Side-chain replacements in a minibinder for hypoxanthine phosphoribosyltransferase

The starting design is a 74-residue minibinder that lays its second and third helices against hypoxanthine phosphoribosyltransferase from a Saprospiraceae bacterium. All structures and binding outcomes described here are computed, not measured.

Target sequence: MIEIQLVDKKFQLFIPNARILDKIDELAQQINRAYSGQQLEILVLLDGAKMFADTILPRLKFNYNAHYQQVKSYQGMHSGGAIQFDREFLNQFKGKNLLILEDIVDTGNTLKHLSTVLMAQNLEQLAIATLLYKPRQMKHSIPLNFIGFEIGPEFVVGFGMDYNECGRELKDIYHLKSQ

Starting binder sequence: MSLFEKLFEKFYEKIEDEDVKLFFLSYKNEAKKVVEDEDLNEEQIKNFLRIMIRQAELYVKIRDEKYGKKGRKQ

Predicted complex (target, then binder):
């Protein structure tokens, strides 16, 4: 059993890097089949999805533009309802195929607001890819088109995902140990 | 019947693939909430529904490639 400690918590090896890379190869093949011969705009949701994006993008065999974007805080959603995006941000995707890359989808709150705004625009298509998905935590009906691993409710770190700013650089994925 | 309901039915009736229809239908209540909460106009509702169908088509295509196509009832 491989364990690590990050700050005040212990984590157990969950998904080794070799399995992550095999899954990313599989996802890339699916994406290549879906978008071969097309132009794709790819929206990478920082910071968590950076390692996933850096790993999968070189495997794509078609033309794309990558856009790395910080996700707005849930505090903005609480205080004002719908997330506001400036018009210039939205206009760049009109008429385009858009793929959102996420590291993990659990409740789906961030994606619900982002996809709502985008789907009201004149896009050609919208799709969502996530490396990890917690189906039992999902609170919204959001179409997830490319899913890597479906996992349980456990908190995870590694491969871009952190606990208190620690662990993003880990090549494996670990889950939090129960006490 | 609301504008959303009329447009949803129009888009639903044009879908030929039964699995795409089922996926599209399963999303109806969330789409209705979005349209009402965001006060979308007719053109925005059409965009939303059109993109929903394309997402549903992609979902079914990926599922079929992964698990094989399910038989359809006639």
């Amino acid at each position: 059993m491989i364990e690590i400690q990050l700050v005040d918590k212990k984590f157990q090896l969950f998904i080794p890097n070799a399995r992550i890379l095999d899954k990313i190869d599989e996802l890339a093949q699916q994406i290549n089949r879906a978008y071969s011969g097309q132009q794709l705009e790819i929206l990478v949701l920082l910071d968590g999805a950076k390692m996933f994006a850096d790993t999968i993008l070189p495997r794509l065999k078609f033309n794309y533009n990558a856009h790395y974007q910080q996700v707005k805080s849930y505090q903005g959603m609480h205080s004002g309802g719908a997330i506001q995006f400036d018009r210039e941000f939205l206009n760049q995707f009109k008429g385009k195929n858009l793929l959102i890359l996420e590291d993990i989808v659990d409740t789906g709150n961030t994606l619900k607001h982002l996809s709502t705004v985008l789907m009201a625009q004149n896009l050609e298509q919208l799709a969502i890819a996530t490396l990890l998905y917690k189906p039992r935590q999902m609170k919204h009906s959001i179409p997830l088109n490319f899913i890597g691993f479906e996992i349980g409710p456990e908190f995870v770190v590694g491969f871009g995902m952190d606990y208190n700013e620690c662990g993003r650089e880990l090549k494996d994925i670990y889950h939090l140990k129960s006490q | 019947m609301s504008l959303f309901e009329k447009l949803f039915e129009k888009f639903y009736e044009k879908i030929e693939d039964e699995d795409v229809k089922l996926f599209f239908l399963s999303y109806k209540n969330e789409a209705k909430k979005v349209v009402e909460d965001e006060d979308l106009n007719e053109e925005q509702i059409k965009n939303f529904l059109r993109i929903m169908i394309r997402q549903a088509e992609l979902y079914v295509k990926i599922r079929d490639e992964k698990y094989g196509k399910k038989g359809r009832k006639q």

On the binder's second helix, F23, Y27 and E30 lie along the target's S141–P143 loop, while V34 and E38 rest on target T116. On the third helix, binder F48, I51 and M52 gather around target M119, and binder N47, R50 and R54 hydrogen-bond to the target's A120–E124 stretch. Farther along, binder Q55, L58 and I62 follow the target's P143–F146 loop, and binder E65 pairs with target R33. Each variant is made from the running best, initially this design, and compared with it.

1. The first variant combines Y27F and I62A. Binder Y27 packs on target S141, I142 and P143, and binder I62 on target N145 and F146. The modelled interface deteriorates sharply. The binder shifts, F27 lies against target K112 and M119, and A62 has no stable partner. Either the lost hydroxyl or the lost hydrophobic bulk could be responsible.

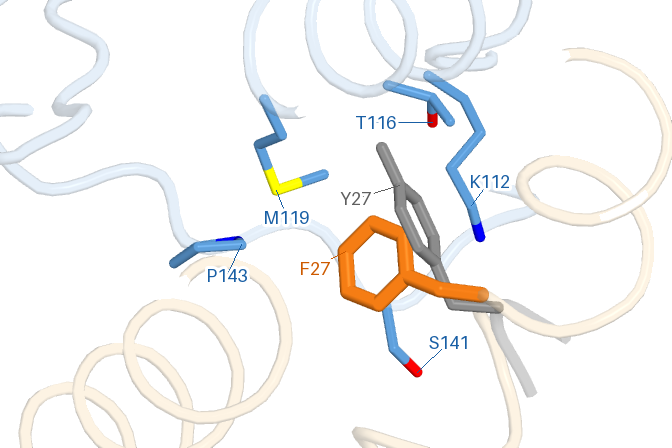
Y27F near target K112, M119 and P143, with the old binder laid onto the new pose, the old side chain gray, the new one orange and target residues blue. These views use one predicted model apiece and draw its polar contacts as dashes; the discussion ignores those that don't recur across predictions.

2. R54Y is paired with Q55K. Binder R54 forms a salt bridge with target E124 and hydrogen-bonds to its backbone; binder Q55 contacts target L126, P143 and N145. The pair is predicted to impair binding severely, and the variant cannot be placed on the target with confidence. Tyrosine cannot keep the salt bridge, a plausible cost, though the lysine may contribute too.

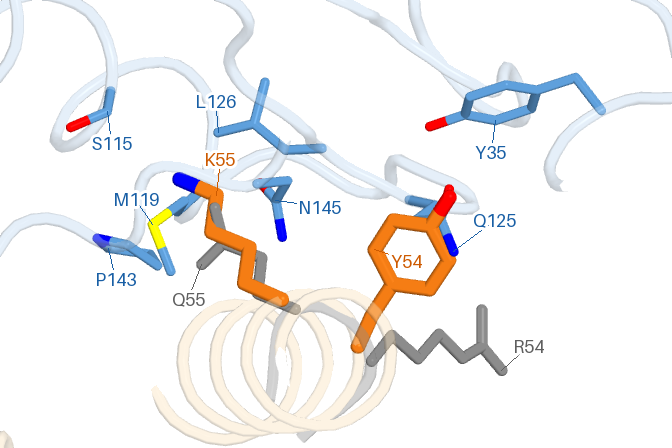
Q55K and R54Y near target Q125, L126 and N145, with the variant laid onto the earlier design's pose.

3. I62V trims a methyl group from the third-helix residue that packs on target N145 and F146. The variant outperforms the starting design in silico and becomes the running best. V62 keeps the contact with F146, while binder S26 and E30 gain hydrogen bonds to target S141 and H140, respectively. The smaller branched side chain may let the binder settle more comfortably while still meeting the aromatic ring.

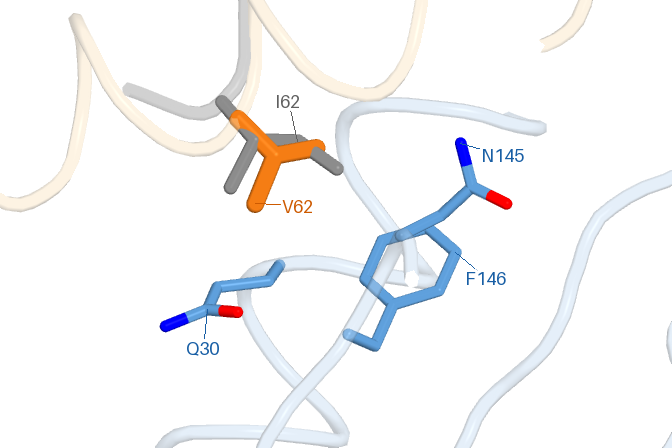
I62V beside target Q30, N145 and F146.

4. E30A and L58F come together. Binder E30 hydrogen-bonds to target H140 and the S141 backbone, and binder L58 packs on target N145 and F146. The combination is predicted to be very harmful. A30 rests on target T116, while F58 extends its reach to target A34, Y35, Q125 and A127, and binder R50 loses its hydrogen bond to target N122. The ring may be too bulky despite its wider contacts, but its effect cannot be separated from that of the alanine.

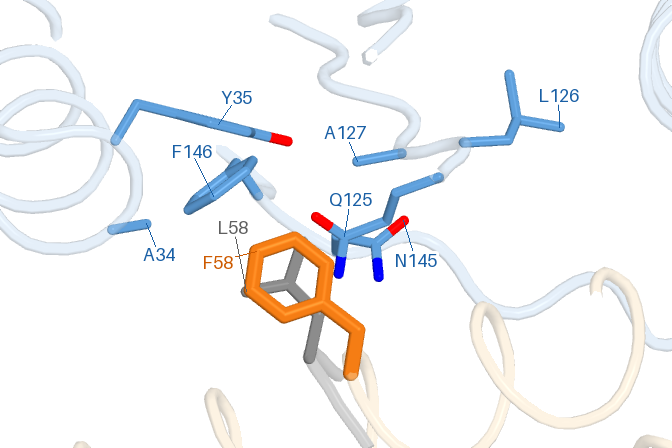
L58F among target A34, Y35, Q125, A127, N145 and F146.

5. L58N puts an amide of similar size in place of the leucine lying on target N145 and F146. This is predicted to diminish binding. N58 only grazes N145, and the binder shifts, giving up its hydrogen bonds from S26 to target S141 and from E30 to target H140. Leucine's nonpolar surface probably helps to seat this part of the helix.

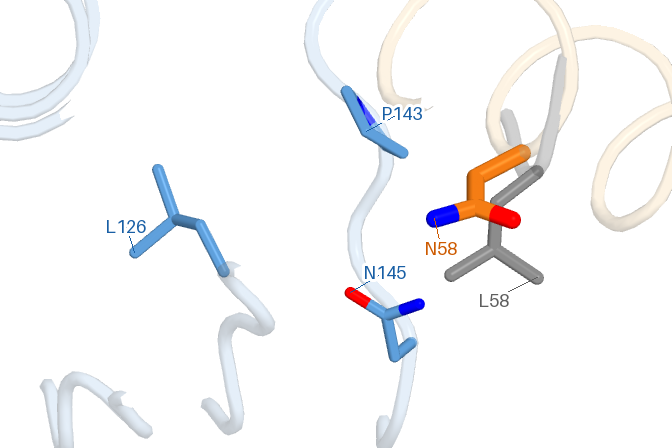
L58N near target L126, P143 and N145, with the old binder laid onto the new pose.

6. V62Y introduces a large aromatic side chain where valine packs on target F146. The variant underperforms badly in silico. Y62 merely brushes target Q30, N145 and F146, and the binder's second helix loses hydrogen bonds to target S141. Given valine's advantage over isoleucine, this site appears to favor a compact side chain.

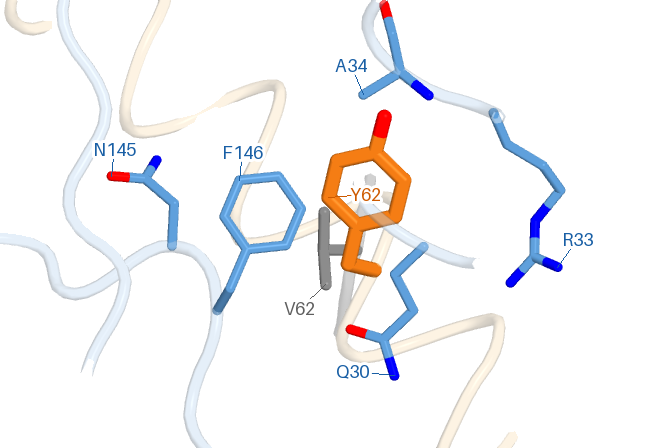
V62Y near target Q30, R33, N145 and F146.

7. L58S places a small hydroxyl-bearing residue at the leucine's contact with target N145 and F146. The modelled interface deteriorates. S58 does hydrogen-bond to N145, but the packing on F146 is gone and the binder moves. As with asparagine, a polar group seems a poor exchange for hydrophobic contact here.

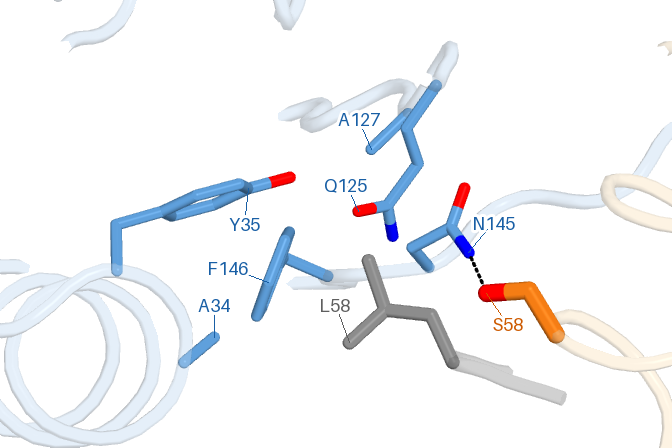
L58S near target A127, N145 and F146.

8. L40I accompanies Q55K. Binder L40 sits in a loop and scarcely reaches target A120, whereas binder Q55 packs on target L126 and P143 and hydrogen-bonds with P143 and N145. Together the replacements are predicted to impair binding. I40 remains peripheral, while K55 adds packing on target M119 and a hydrogen bond to the L126 backbone; binder Y59 loses its contacts with target P143 and L144. A charge in these largely nonpolar surroundings may cost more than the new contacts repay, although L40I cannot be excluded as a cause.

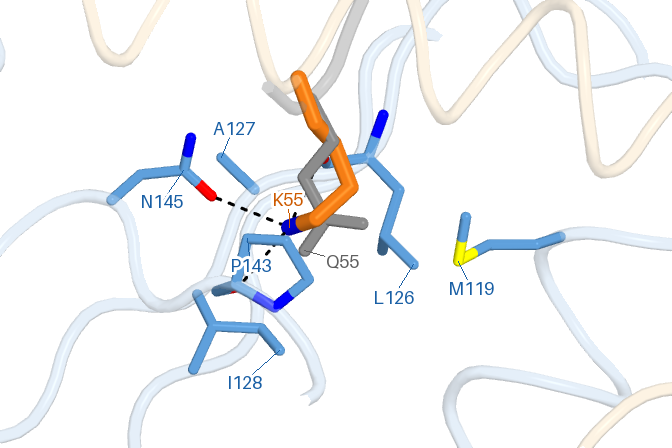
Q55K among target M119, L126, I128, P143 and N145.

9. I51K brings a charge to the third-helix position that packs on target M119 and L123. The replacement is predicted to diminish binding greatly. K51 leaves M119 to lie on target N122 and hydrogen-bond to the L123 backbone, and the binder changes position. The likely cause is the loss of a hydrophobic anchor at the center of the interface.

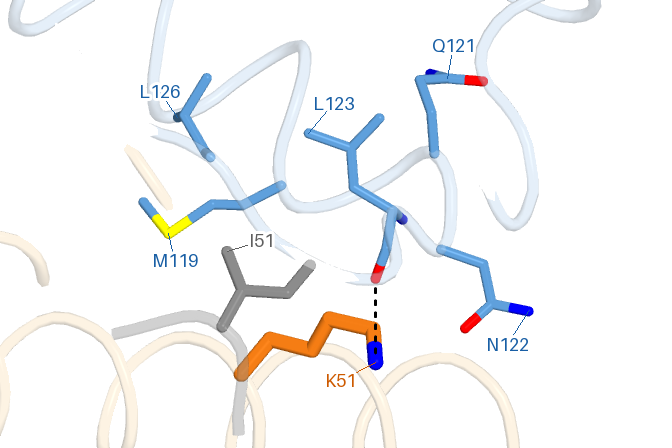
I51K near target M119, N122 and L123.

10. E65Q neutralizes the binder glutamate that forms a salt bridge with target R33. The change is predicted to be harmless, with no clear gain, and is not carried forward. Q65 still packs on R33, which suggests that the charge pair at this edge contributes little.

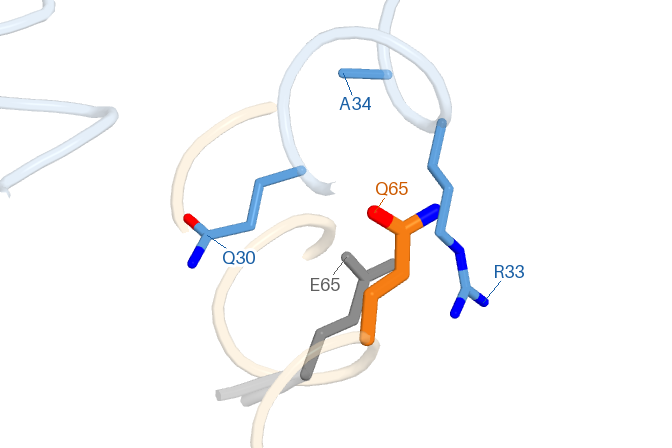
E65Q beside target Q30, R33 and A34.

11. I51W substitutes the largest side chain for the isoleucine against target M119 and L123. In silico, the variant underperforms by a wide margin, and no reliable binding arrangement emerges. Tryptophan is hydrophobic, but its rigid indole probably needs more room than this site offers.

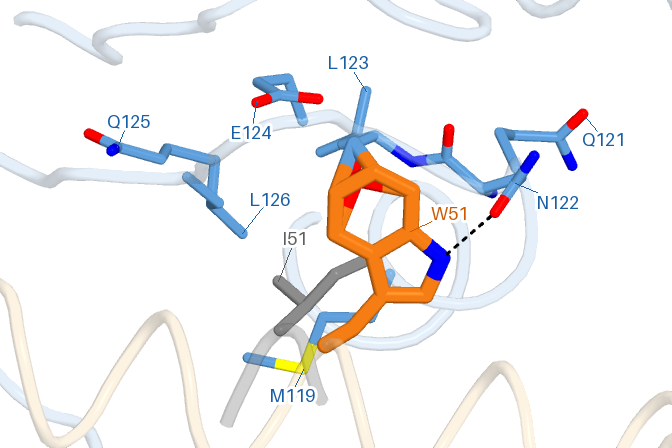
I51W near target M119, L123 and L126.

12. R50H is combined with Q55F. Binder R50 hydrogen-bonds to target N122 and the backbone of L123 and E124, while binder Q55 packs on target L126 and P143 and bonds with P143 and N145. The prediction is that binding is strongly impaired, with the binder's placement left uncertain. Histidine lacks arginine's reach and phenylalanine lacks glutamine's hydrogen-bonding groups, so either replacement could explain the result.

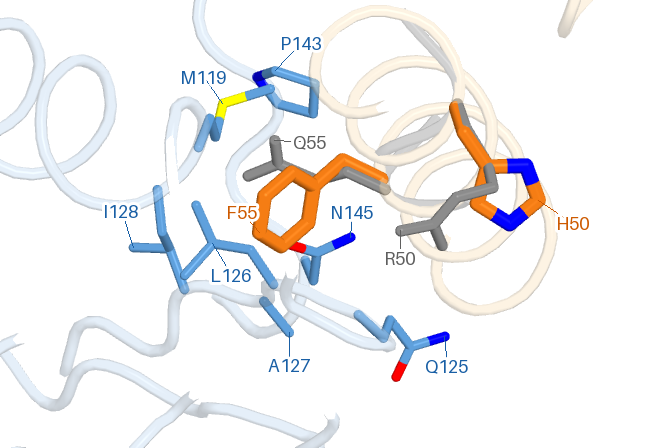
Q55F and R50H near target M119, L126, P143 and N145, with the variant laid onto the earlier design's pose.

13. Y59S removes the third-helix ring that packs on target P143 and L144. The modelled interface is about as good as before, and the running best keeps its tyrosine. S59 hydrogen-bonds to target N145, and neighboring binder Q55 gains contact with target M119. These adjustments may offset the lost packing.

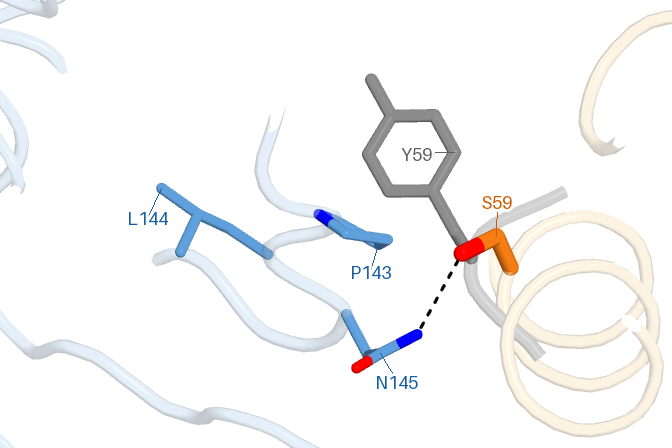
Y59S beside target P143, L144 and N145.

14. N47Q lengthens by one methylene the third-helix amide that packs on target N122. It is predicted to boost binding greatly, and the variant becomes the running best, carrying both V62 and Q47. Q47 retains the N122 contact and adds a hydrogen bond to the backbone of target L123, which its extra length presumably brings within reach. The second helix also adjusts, with binder S26 bonding to target K112, but this occurs in variants 4 and 9 too and is unlikely to explain the gain alone.

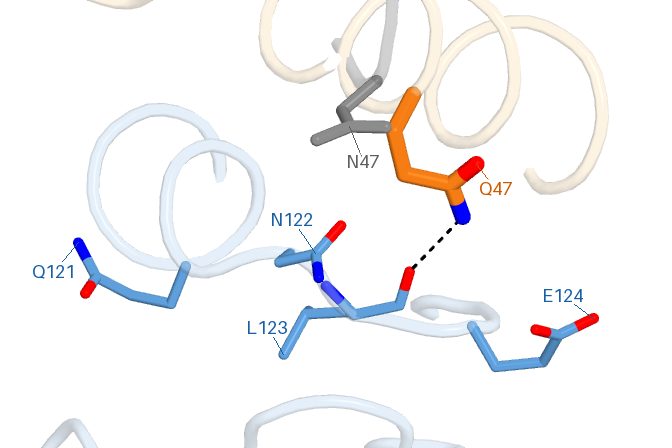
N47Q beside target Q121, N122, L123 and E124.

15. E30T shortens and neutralizes a second-helix residue that now hydrogen-bonds to target H113 and packs on H113 and T116. Predicted binding is essentially unchanged, so glutamate stays. T30 keeps only the T116 contact, suggesting that the bond to the histidine is dispensable.

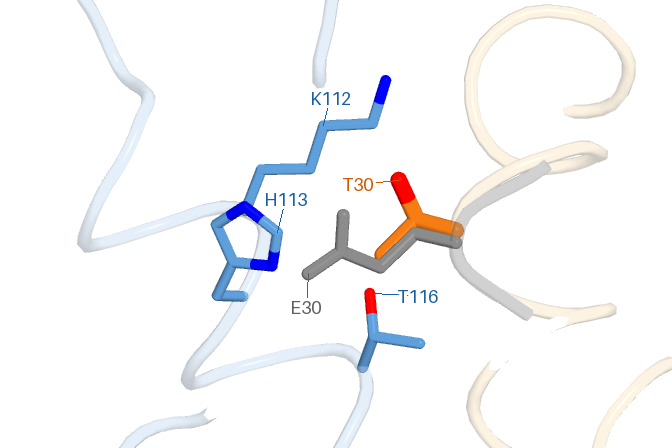
E30T near target K112, H113 and T116.

16. I51V is paired with Q55H. Binder I51 now packs on target M119, L123 and Q125, and binder Q55 lies on target L126 and P143, with hydrogen bonds to P143 and N145. The modelled interface improves, and both replacements enter the running best. V51 keeps the isoleucine's partners, while H55 adds packing on target M119 and I128 and a further hydrogen bond to N145. Binder Y27 gains a hydrogen bond to target S115, and the salt bridge from binder E65 to target R33 disappears. Histidine may suit this site by combining a flat ring with polar nitrogens, and valine may make room for it, but neither is tested alone.

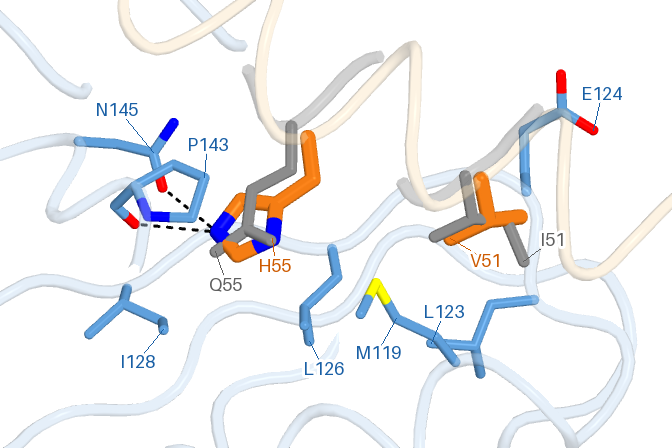
Q55H and I51V among target M119, L123, L126, I128, P143 and N145.

17. V34S makes a polar residue of the second-helix valine that packs on target T116. The replacement is predicted to be harmful. S34 still touches T116, but the binder shifts, parting its F23 from target S141 and I142 and breaking a hydrogen bond between its S26 and target K112. Valine's methyl groups probably steady the helix against the threonine better than serine can.

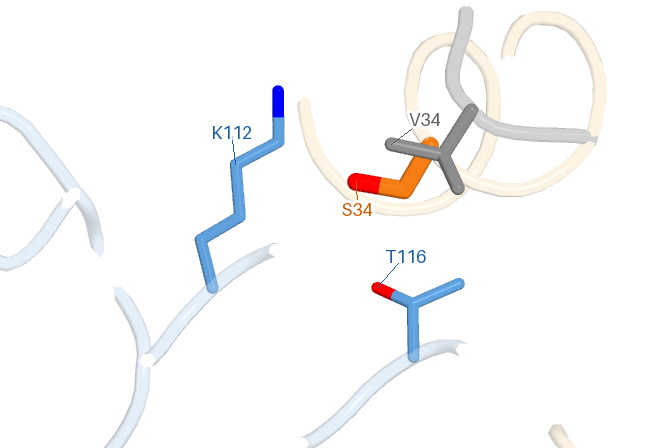
V34S near target K112 and T116, with the old binder laid onto the new pose.

The best design overall is variant 16, which carries N47Q, I51V, Q55H and I62V. It far outperforms the starting design in silico, and its interface is predicted with confidence.

Final binder sequence: MSLFEKLFEKFYEKIEDEDVKLFFLSYKNEAKKVVEDEDLNEEQIKQFLRVMIRHAELYVKVRDEKYGKKGRKQ

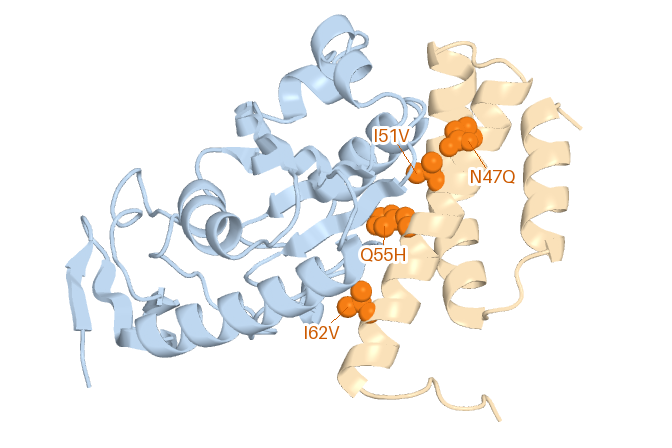
The final complex, with the target pale blue, the binder pale orange and side chains that differ from the start shown as orange spheres.

The predictions favor a binder that covers target M119 with nonpolar side chains and hydrogen-bonds to the loops on either side. At binder position 51 they favor a modest branched residue, valine or isoleucine, over lysine or tryptophan. Glutamine at 47, reaching the backbone of target L123, is the clearest single gain. Histidine at 55, alongside valine at 51, fits between target M119, L126, I128 and P143 while bonding with N145. Binder Y27, R50 and R54 seem worth retaining, although each is replaced only as part of a pair.

Around this center, the predictions favor leucine at binder position 58 against target N145, valine at 62 against target F146, and valine at 34 against target T116. Binder positions 30, 59 and 65 are more forgiving, accepting threonine, serine and glutamine, respectively. The replacements to avoid are charge or great bulk at 51, a large ring at 62, and small polar residues at 34 or 58, with lysine and phenylalanine at 55 also suspect.